User: The target is a DUF370 domain-containing protein from Bacillota.

Target sequence: MFLHLGADVMIPKQDIIAILDVYTGLVDPTRDFLKMARSQGLVETIGEEEKVRTYVITTDAVYLSPISCGTLKKRAGVSQPGRIDM

Starting minibinder: DNNGKIVTVDTLRAFLEANLKIAKDIKKLISDKTSKKMKKLLKKFVKMLKKSAKEYKKLMKALGGGSFLNQ

Folding the sequences together gives this model.
Amino acid sequence: MFLHLGADVMIPKQDIIAILDVYTGLVDPTRDFLKMARSQGLVETIGEEEKVRTYVITTDAVYLSPISCGTLKKRAGVSQPGRIDM
Amino acid sequence: DNNGKIVTVDTLRAFLEANLKIAKDIKKLISDKTSKKMKKLLKKFVKMLKKSAKEYKKLMKALGGGSFLNQ
């Protein structure tokens, strides 16, 4: 019952709180949240920063994934807890 | 030439609703499994999303200030 976020990173689906498109990170509340998360060491970048497509908020960390938001939501089952439409 | 998109009440309403939806979903899913550090951070995020939604609401009132509309 795991979601693959890229490389060898696997997260239990039940630990996922939100899956946000990278364009959501351009909106001030989300950008400020990510800045605070980085300052507290809670951000895990998977692969290269410039290839990040999706922010995956979990119970323990925020993962920056190169896998598209649509693909991750499909894999997670959009009706499951921790999903964000679109 | 007005190549700026007109900001409408409908556009601001969509932003308002998106911010409130994200805030609601996050608040619903915070649990005892959520680490103390992440829980504190997510509560701040929810507050920021709600604050942003209030700003969109103020803009909607300013744009919807069609007080010149007679009944």

Model: All structures and outcomes here are a model's predictions, plausible but not verified by measurement.

User: Are the binder changes K33A and L41G bad news for binding?

Model: Yes, predicted binding suffers. L41, on the second helix, rests against target F33, M36 and A37, while loop residue K33 only grazes the target. The variant cannot be placed reliably, possibly because glycine leaves that hydrophobic patch uncovered.

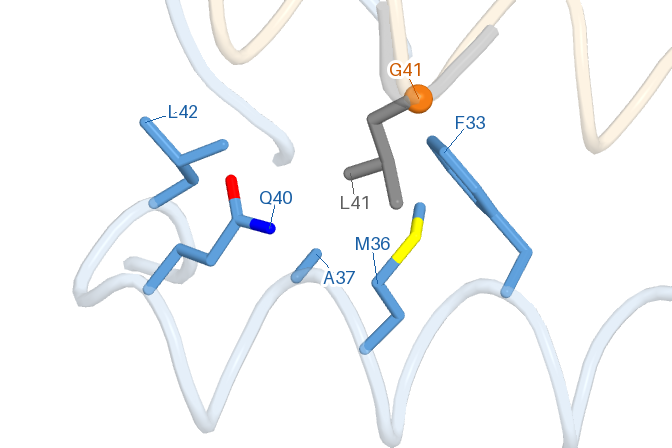
L41G beside target F33, M36 and A37, with the old side chain gray, the new orange and target residues blue. Throughout, dashed lines are the polar contacts of just the one model drawn; the text counts only contacts that most of the models share.

User: How would you classify the effect of L41H with L49F on binding?

Model: Greatly decreased, in the prediction. Polar histidine replaces the leucine at that patch, and phenylalanine enlarges the residue touching target P29. No dependable binding mode emerges, and either change could be responsible.

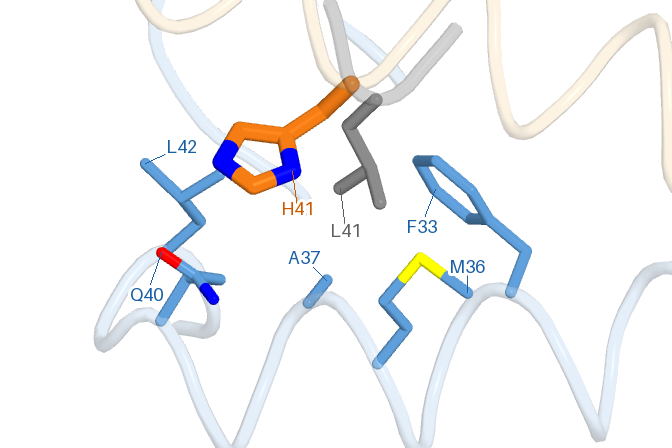
L41H beside target F33, M36 and A37.

User: Would a variant with L29R, K37E and L42W outcompete the current lead?

Model: No, it is expected to lose badly. Binder L29 meets target I17, binder K37 meets target L42, and binder L42 meets target F33 and I57. Altered charges and extra bulk at these nonpolar contacts may explain why the variant finds no clear position.

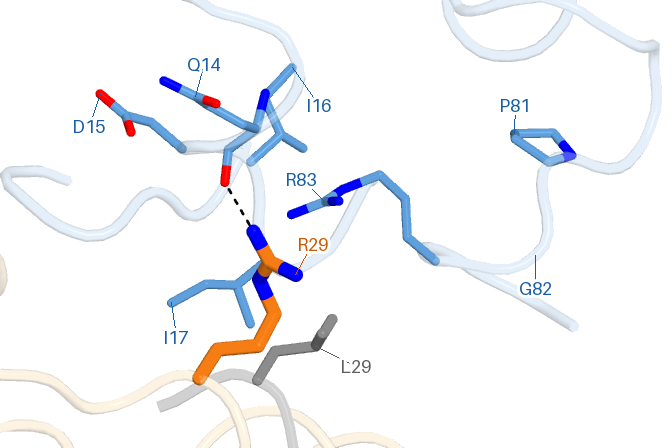
L29R near target I16, I17 and P81.

User: Does the variant with K33M and M38Y bind less or more avidly?

Model: Less avidly, as modelled, with its placement uncertain. Binder M38 nestles among target L42, T59, A61 and V62, where a rigid ring may fit worse than flexible methionine. K33M could also contribute.

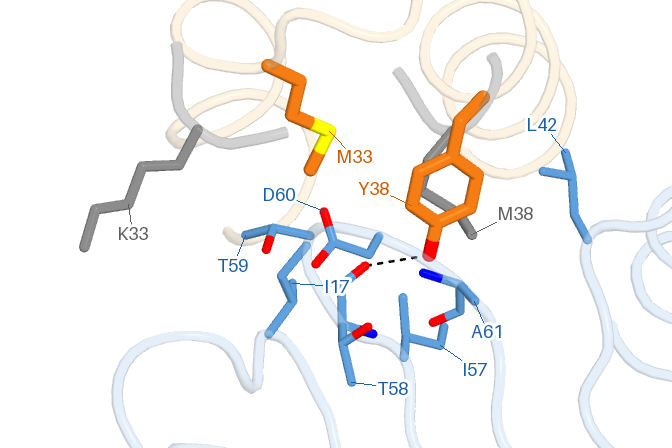
M38Y and K33M near target L42, T59 and A61.

User: Do S35A, F45I and L49F spell trouble?

Model: Yes, predicted binding falls sharply, and no convincing complex forms. Binder S35 makes a backbone hydrogen bond with target T59, which alanine could in principle keep. F45 spans target P29, T30, F33 and I57, so shrinking it while enlarging nearby L49 may spoil the fit.

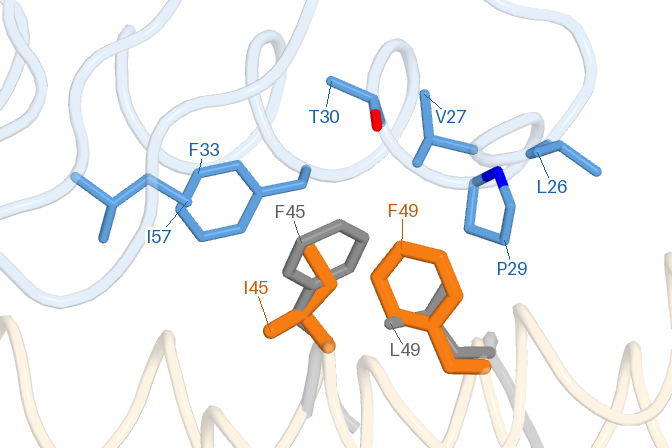
F45I and L49F near target P29, T30 and F33.

User: With I26W and L41Y, is binding increased, decreased or unchanged?

Model: Greatly decreased, by prediction, with no trustworthy placement. Binder I26 lies against target I17, and binder L41 against the patch around target F33. Aromatic rings may be too large for either site.

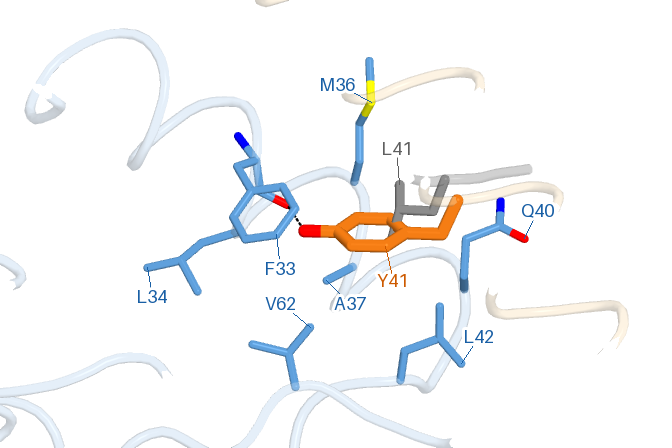
L41Y beside target F33, M36 and A37.

User: Would D1N with L41I outcompete the current lead?

Model: Yes, it is predicted to, and this variant replaces the starting design as the current lead. I41 keeps target F33 and A37 and trades target M36 for target L42, while binder M38 gains target D60. Position 1 makes no lasting contact either way, so isoleucine's branching is the likelier cause, though it is not tested alone.

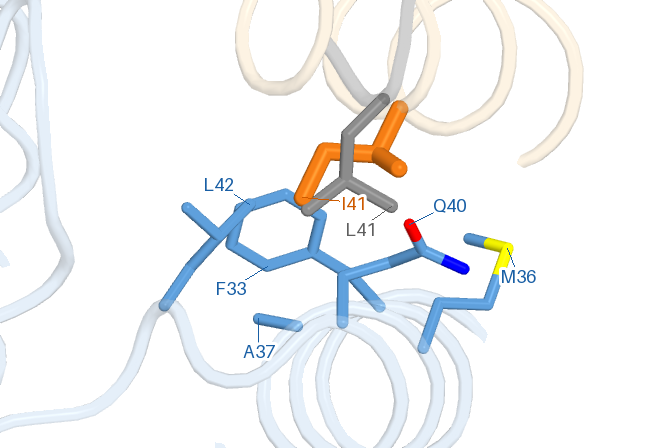
L41I beside target F33, A37 and L42.

User: Do I26R and L29Q make binding tighter or weaker?

Model: Much weaker, as computed. Both original residues touch target I17 from the first helix, and L29 also reaches target I84. The variant has no reliable position, perhaps because charged and polar groups suit these isoleucines poorly.

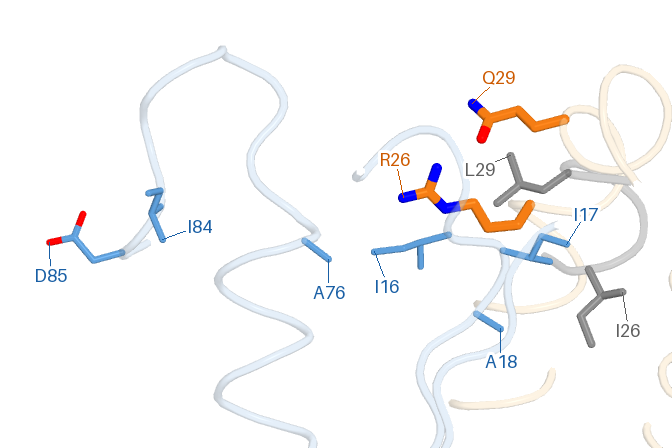
I26R and L29Q near target I17, A18 and I84.

User: Are I26W, T34M and F45G bad news?

Model: Yes, predicted binding suffers heavily, and the arrangement is unresolved. Larger residues replace those touching target I17 and T59, while glycine removes the ring covering target L20, P29, T30, F33 and I57. That loss looks costly, but the effects cannot be separated.

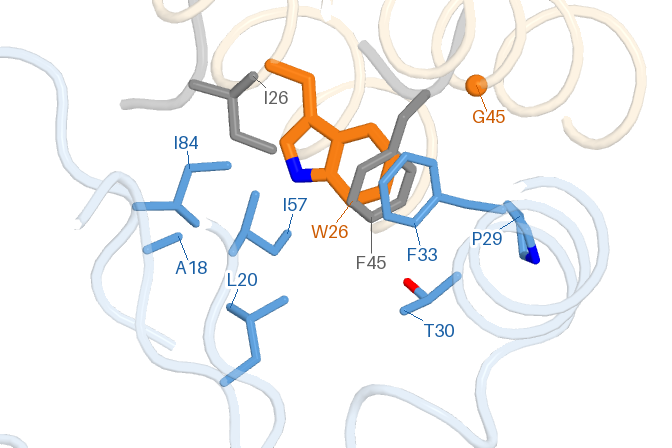
I26W and F45G near target A18, L20, P29 and F33.

User: How would you classify binding with I22E and M38Q?

Model: Sharply decreased in the model, with no clear docking position. Binder I22 touches target L20, and M38 fills the site by target L42 and V62. Both replacements are more polar and probably harder to bury.

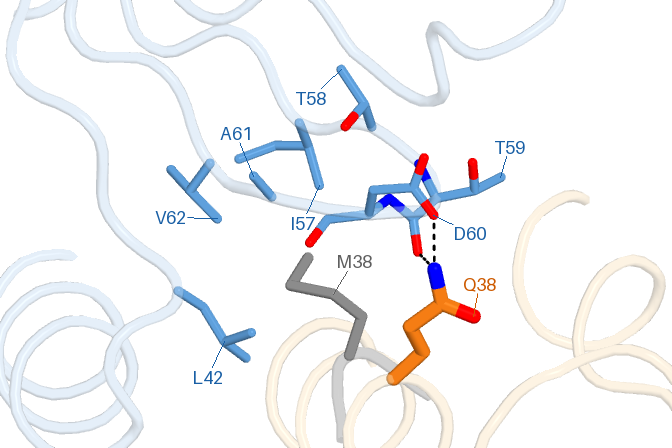
M38Q among target L42, T59, A61 and V62.

User: Would T8V, T11V and L20P together beat the current lead?

Model: Yes, by a wide predicted margin, and all three carry forward. Neither threonine holds a steady contact, whereas V8 meets target Y23 and V11 meets target D21. Binder F15 gains target T24 and V27, and I26 gains target A18, although binder I22, M38 and L42 lose target L20, D60 and I57, respectively.

Valine swaps threonine's hydroxyl for a methyl, which may help the first helix settle onto the target. P20 makes no lasting contact but could reshape that helix, so no single change earns the credit.

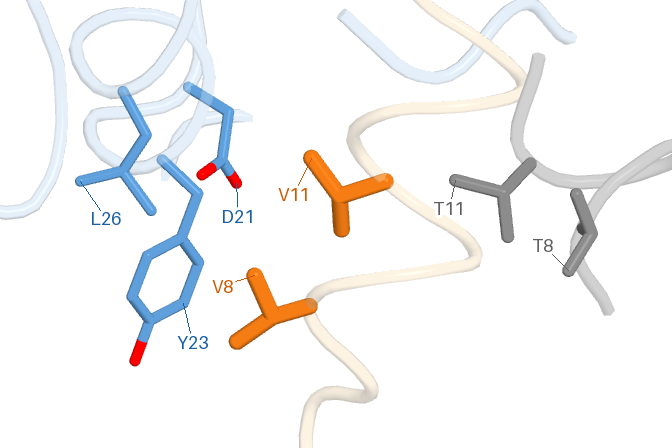
T8V and T11V near target D21, Y23 and L26, with the old binder overlaid on the new pose.

User: Does a variant with A18Q, L29A and L49M bind less or more avidly?

Model: Less avidly, the model suggests. A29 and M49 retain target I17 and P29, respectively, and binder position 18 remains marginal. Target I57 switches from binder F45 to binder L42. Alanine may cover target I17 less fully, but the contacts offer no clear explanation.

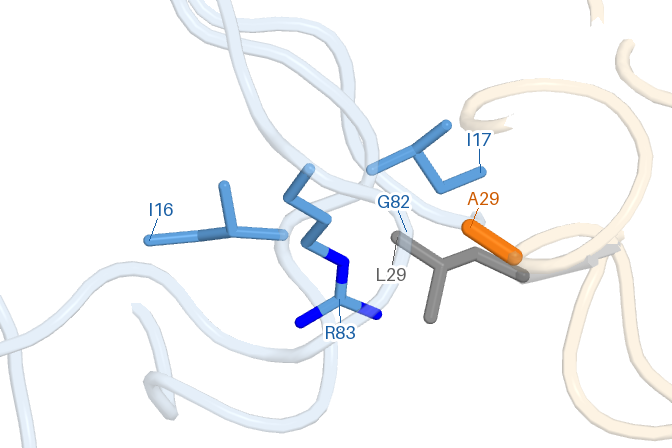
L29A near target I16 and I17.

User: Do V11S, I41L and K51E hurt binding?

Model: Yes, predicted binding drops. S11 only brushes target D21, L41 lacks isoleucine's contact with target L42, and position 51 stays uninvolved. The binder shifts, gaining contacts through its I6, while V8 leaves target Y23 and I26 leaves target I17 and A18. This fits a preference for V11 and I41 without isolating either.

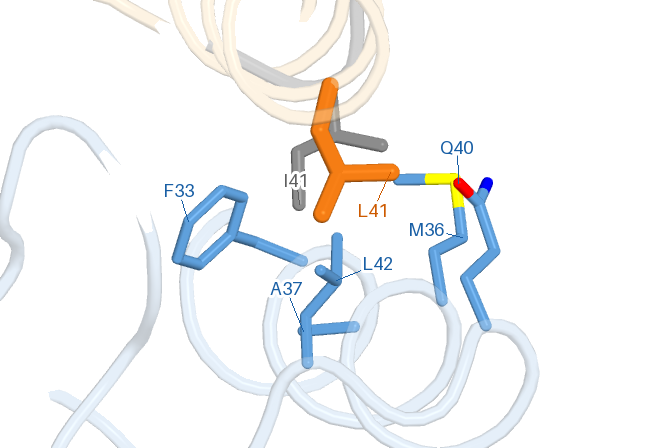
I41L beside target F33, M36, A37 and L42.

User: Is binding increased, decreased or unchanged with T34M, M38H and L49Y?

Model: Greatly decreased, the model suggests, and the variant has no settled position. Bulkier residues replace those touching target T59 and P29, and a polar ring replaces the methionine beside target L42 and V62. Any of these could upset the fit.

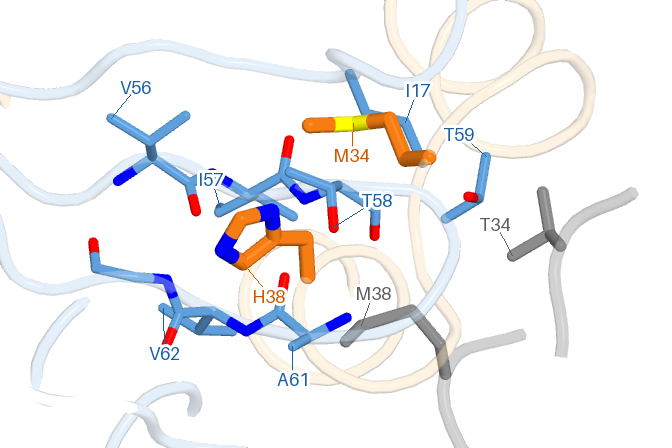
M38H and T34M near target T59, A61 and V62, with the variant overlaid on the earlier design's pose.

User: Would S35L, K37S and K44Y outcompete the current lead?

Model: No, this variant is predicted to lose heavily. The binder sits differently, losing the backbone hydrogen bond to target T59 and the lysines' contacts with target L42 and M36. None of the replacements engages steadily. Lysine's long hydrocarbon stem may supply useful packing, and leucine may disturb the loop.

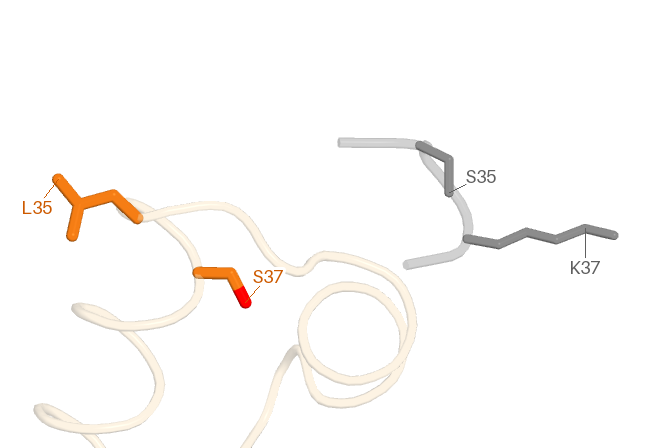
S35L and K37S, with the old binder overlaid on the new pose and no target residue near enough to draw.

User: Does the variant with D25E and K44S bind less or more avidly?

Model: Far less avidly, as modelled. Binder D25 only grazes target Q80, whereas the longer E25 rests on target I84, and S44 keeps target M36. The binder shifts, gaining contacts through its I6 and V7, while its V8, V11 and I26 leave target Y23, D21 and I17, respectively. Those losses may outweigh the gains.

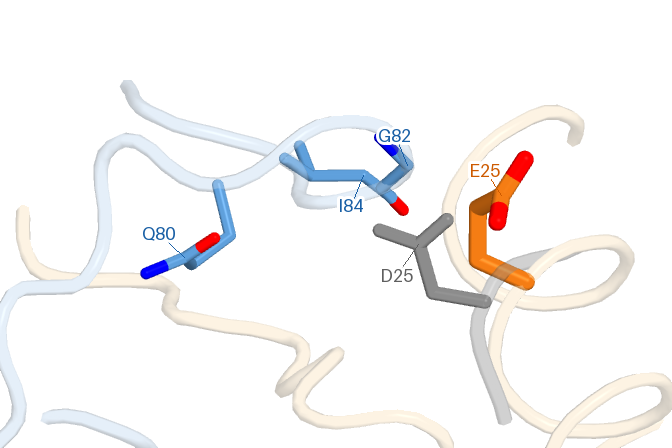
D25E near target Q80, G82 and I84.

User: Are K21E, L29F and M48L bad news for binding?

Model: Yes, predicted binding falls steeply. F29 keeps target I17 and adds target P81, but L48 holds only target P29, losing methionine's reach to target D32 and F33. E21 loses lysine's faint contact with target Q80 and I84. The shorter side chain at 48 may matter, though the other changes could too.

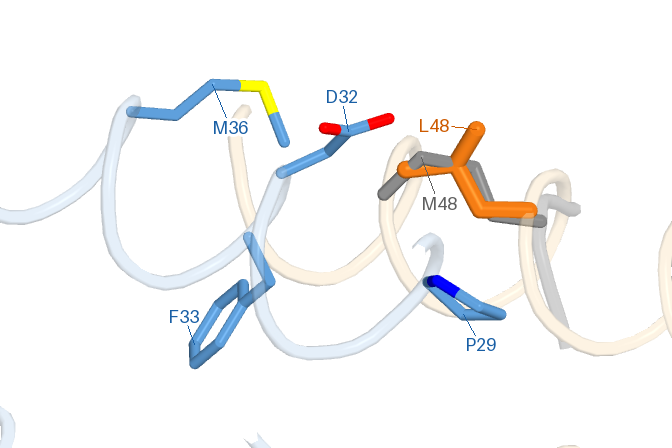
M48L beside target P29, D32 and F33.

User: Which design comes out best, and what does this target want from a binder?

Model: The best carries D1N, T8V, T11V, L20P and L41I, and is predicted to bind far better than the start, with a confidently modelled interface.

Final sequence: NNNGKIVVVDVLRAFLEANPKIAKDIKKLISDKTSKKMKKILKKFVKMLKKSAKEYKKLMKALGGGSFLNQ

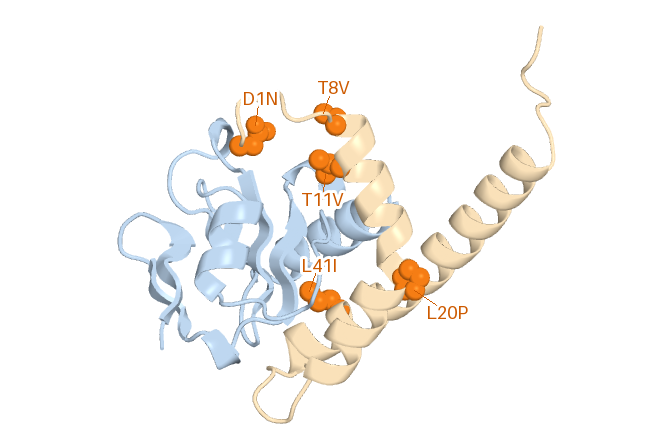
The final complex, with the target pale blue, the binder pale orange and side chains that differ from the start as orange spheres.

The predictions favor a largely hydrophobic face spanning two binder helices. On the first, they favor valines at 8 and 11 against target Y23 and D21, F15 against target T24 and V27, and aliphatic I26 and L29 over target I17. On the second, they favor flexible M38 beside target L42 and V62, with branched I41, aliphatic L42, aromatic F45 and long M48 surrounding target F33. They also favor keeping the loop's backbone hydrogen bond from S35 to target T59, and the long side chains of binder K37 and K44.

Variants that put polar groups, bulkier rings or much smaller residues at the hydrophobic positions fare worse in the model. Every variant combines changes, so each single-position preference remains an inference.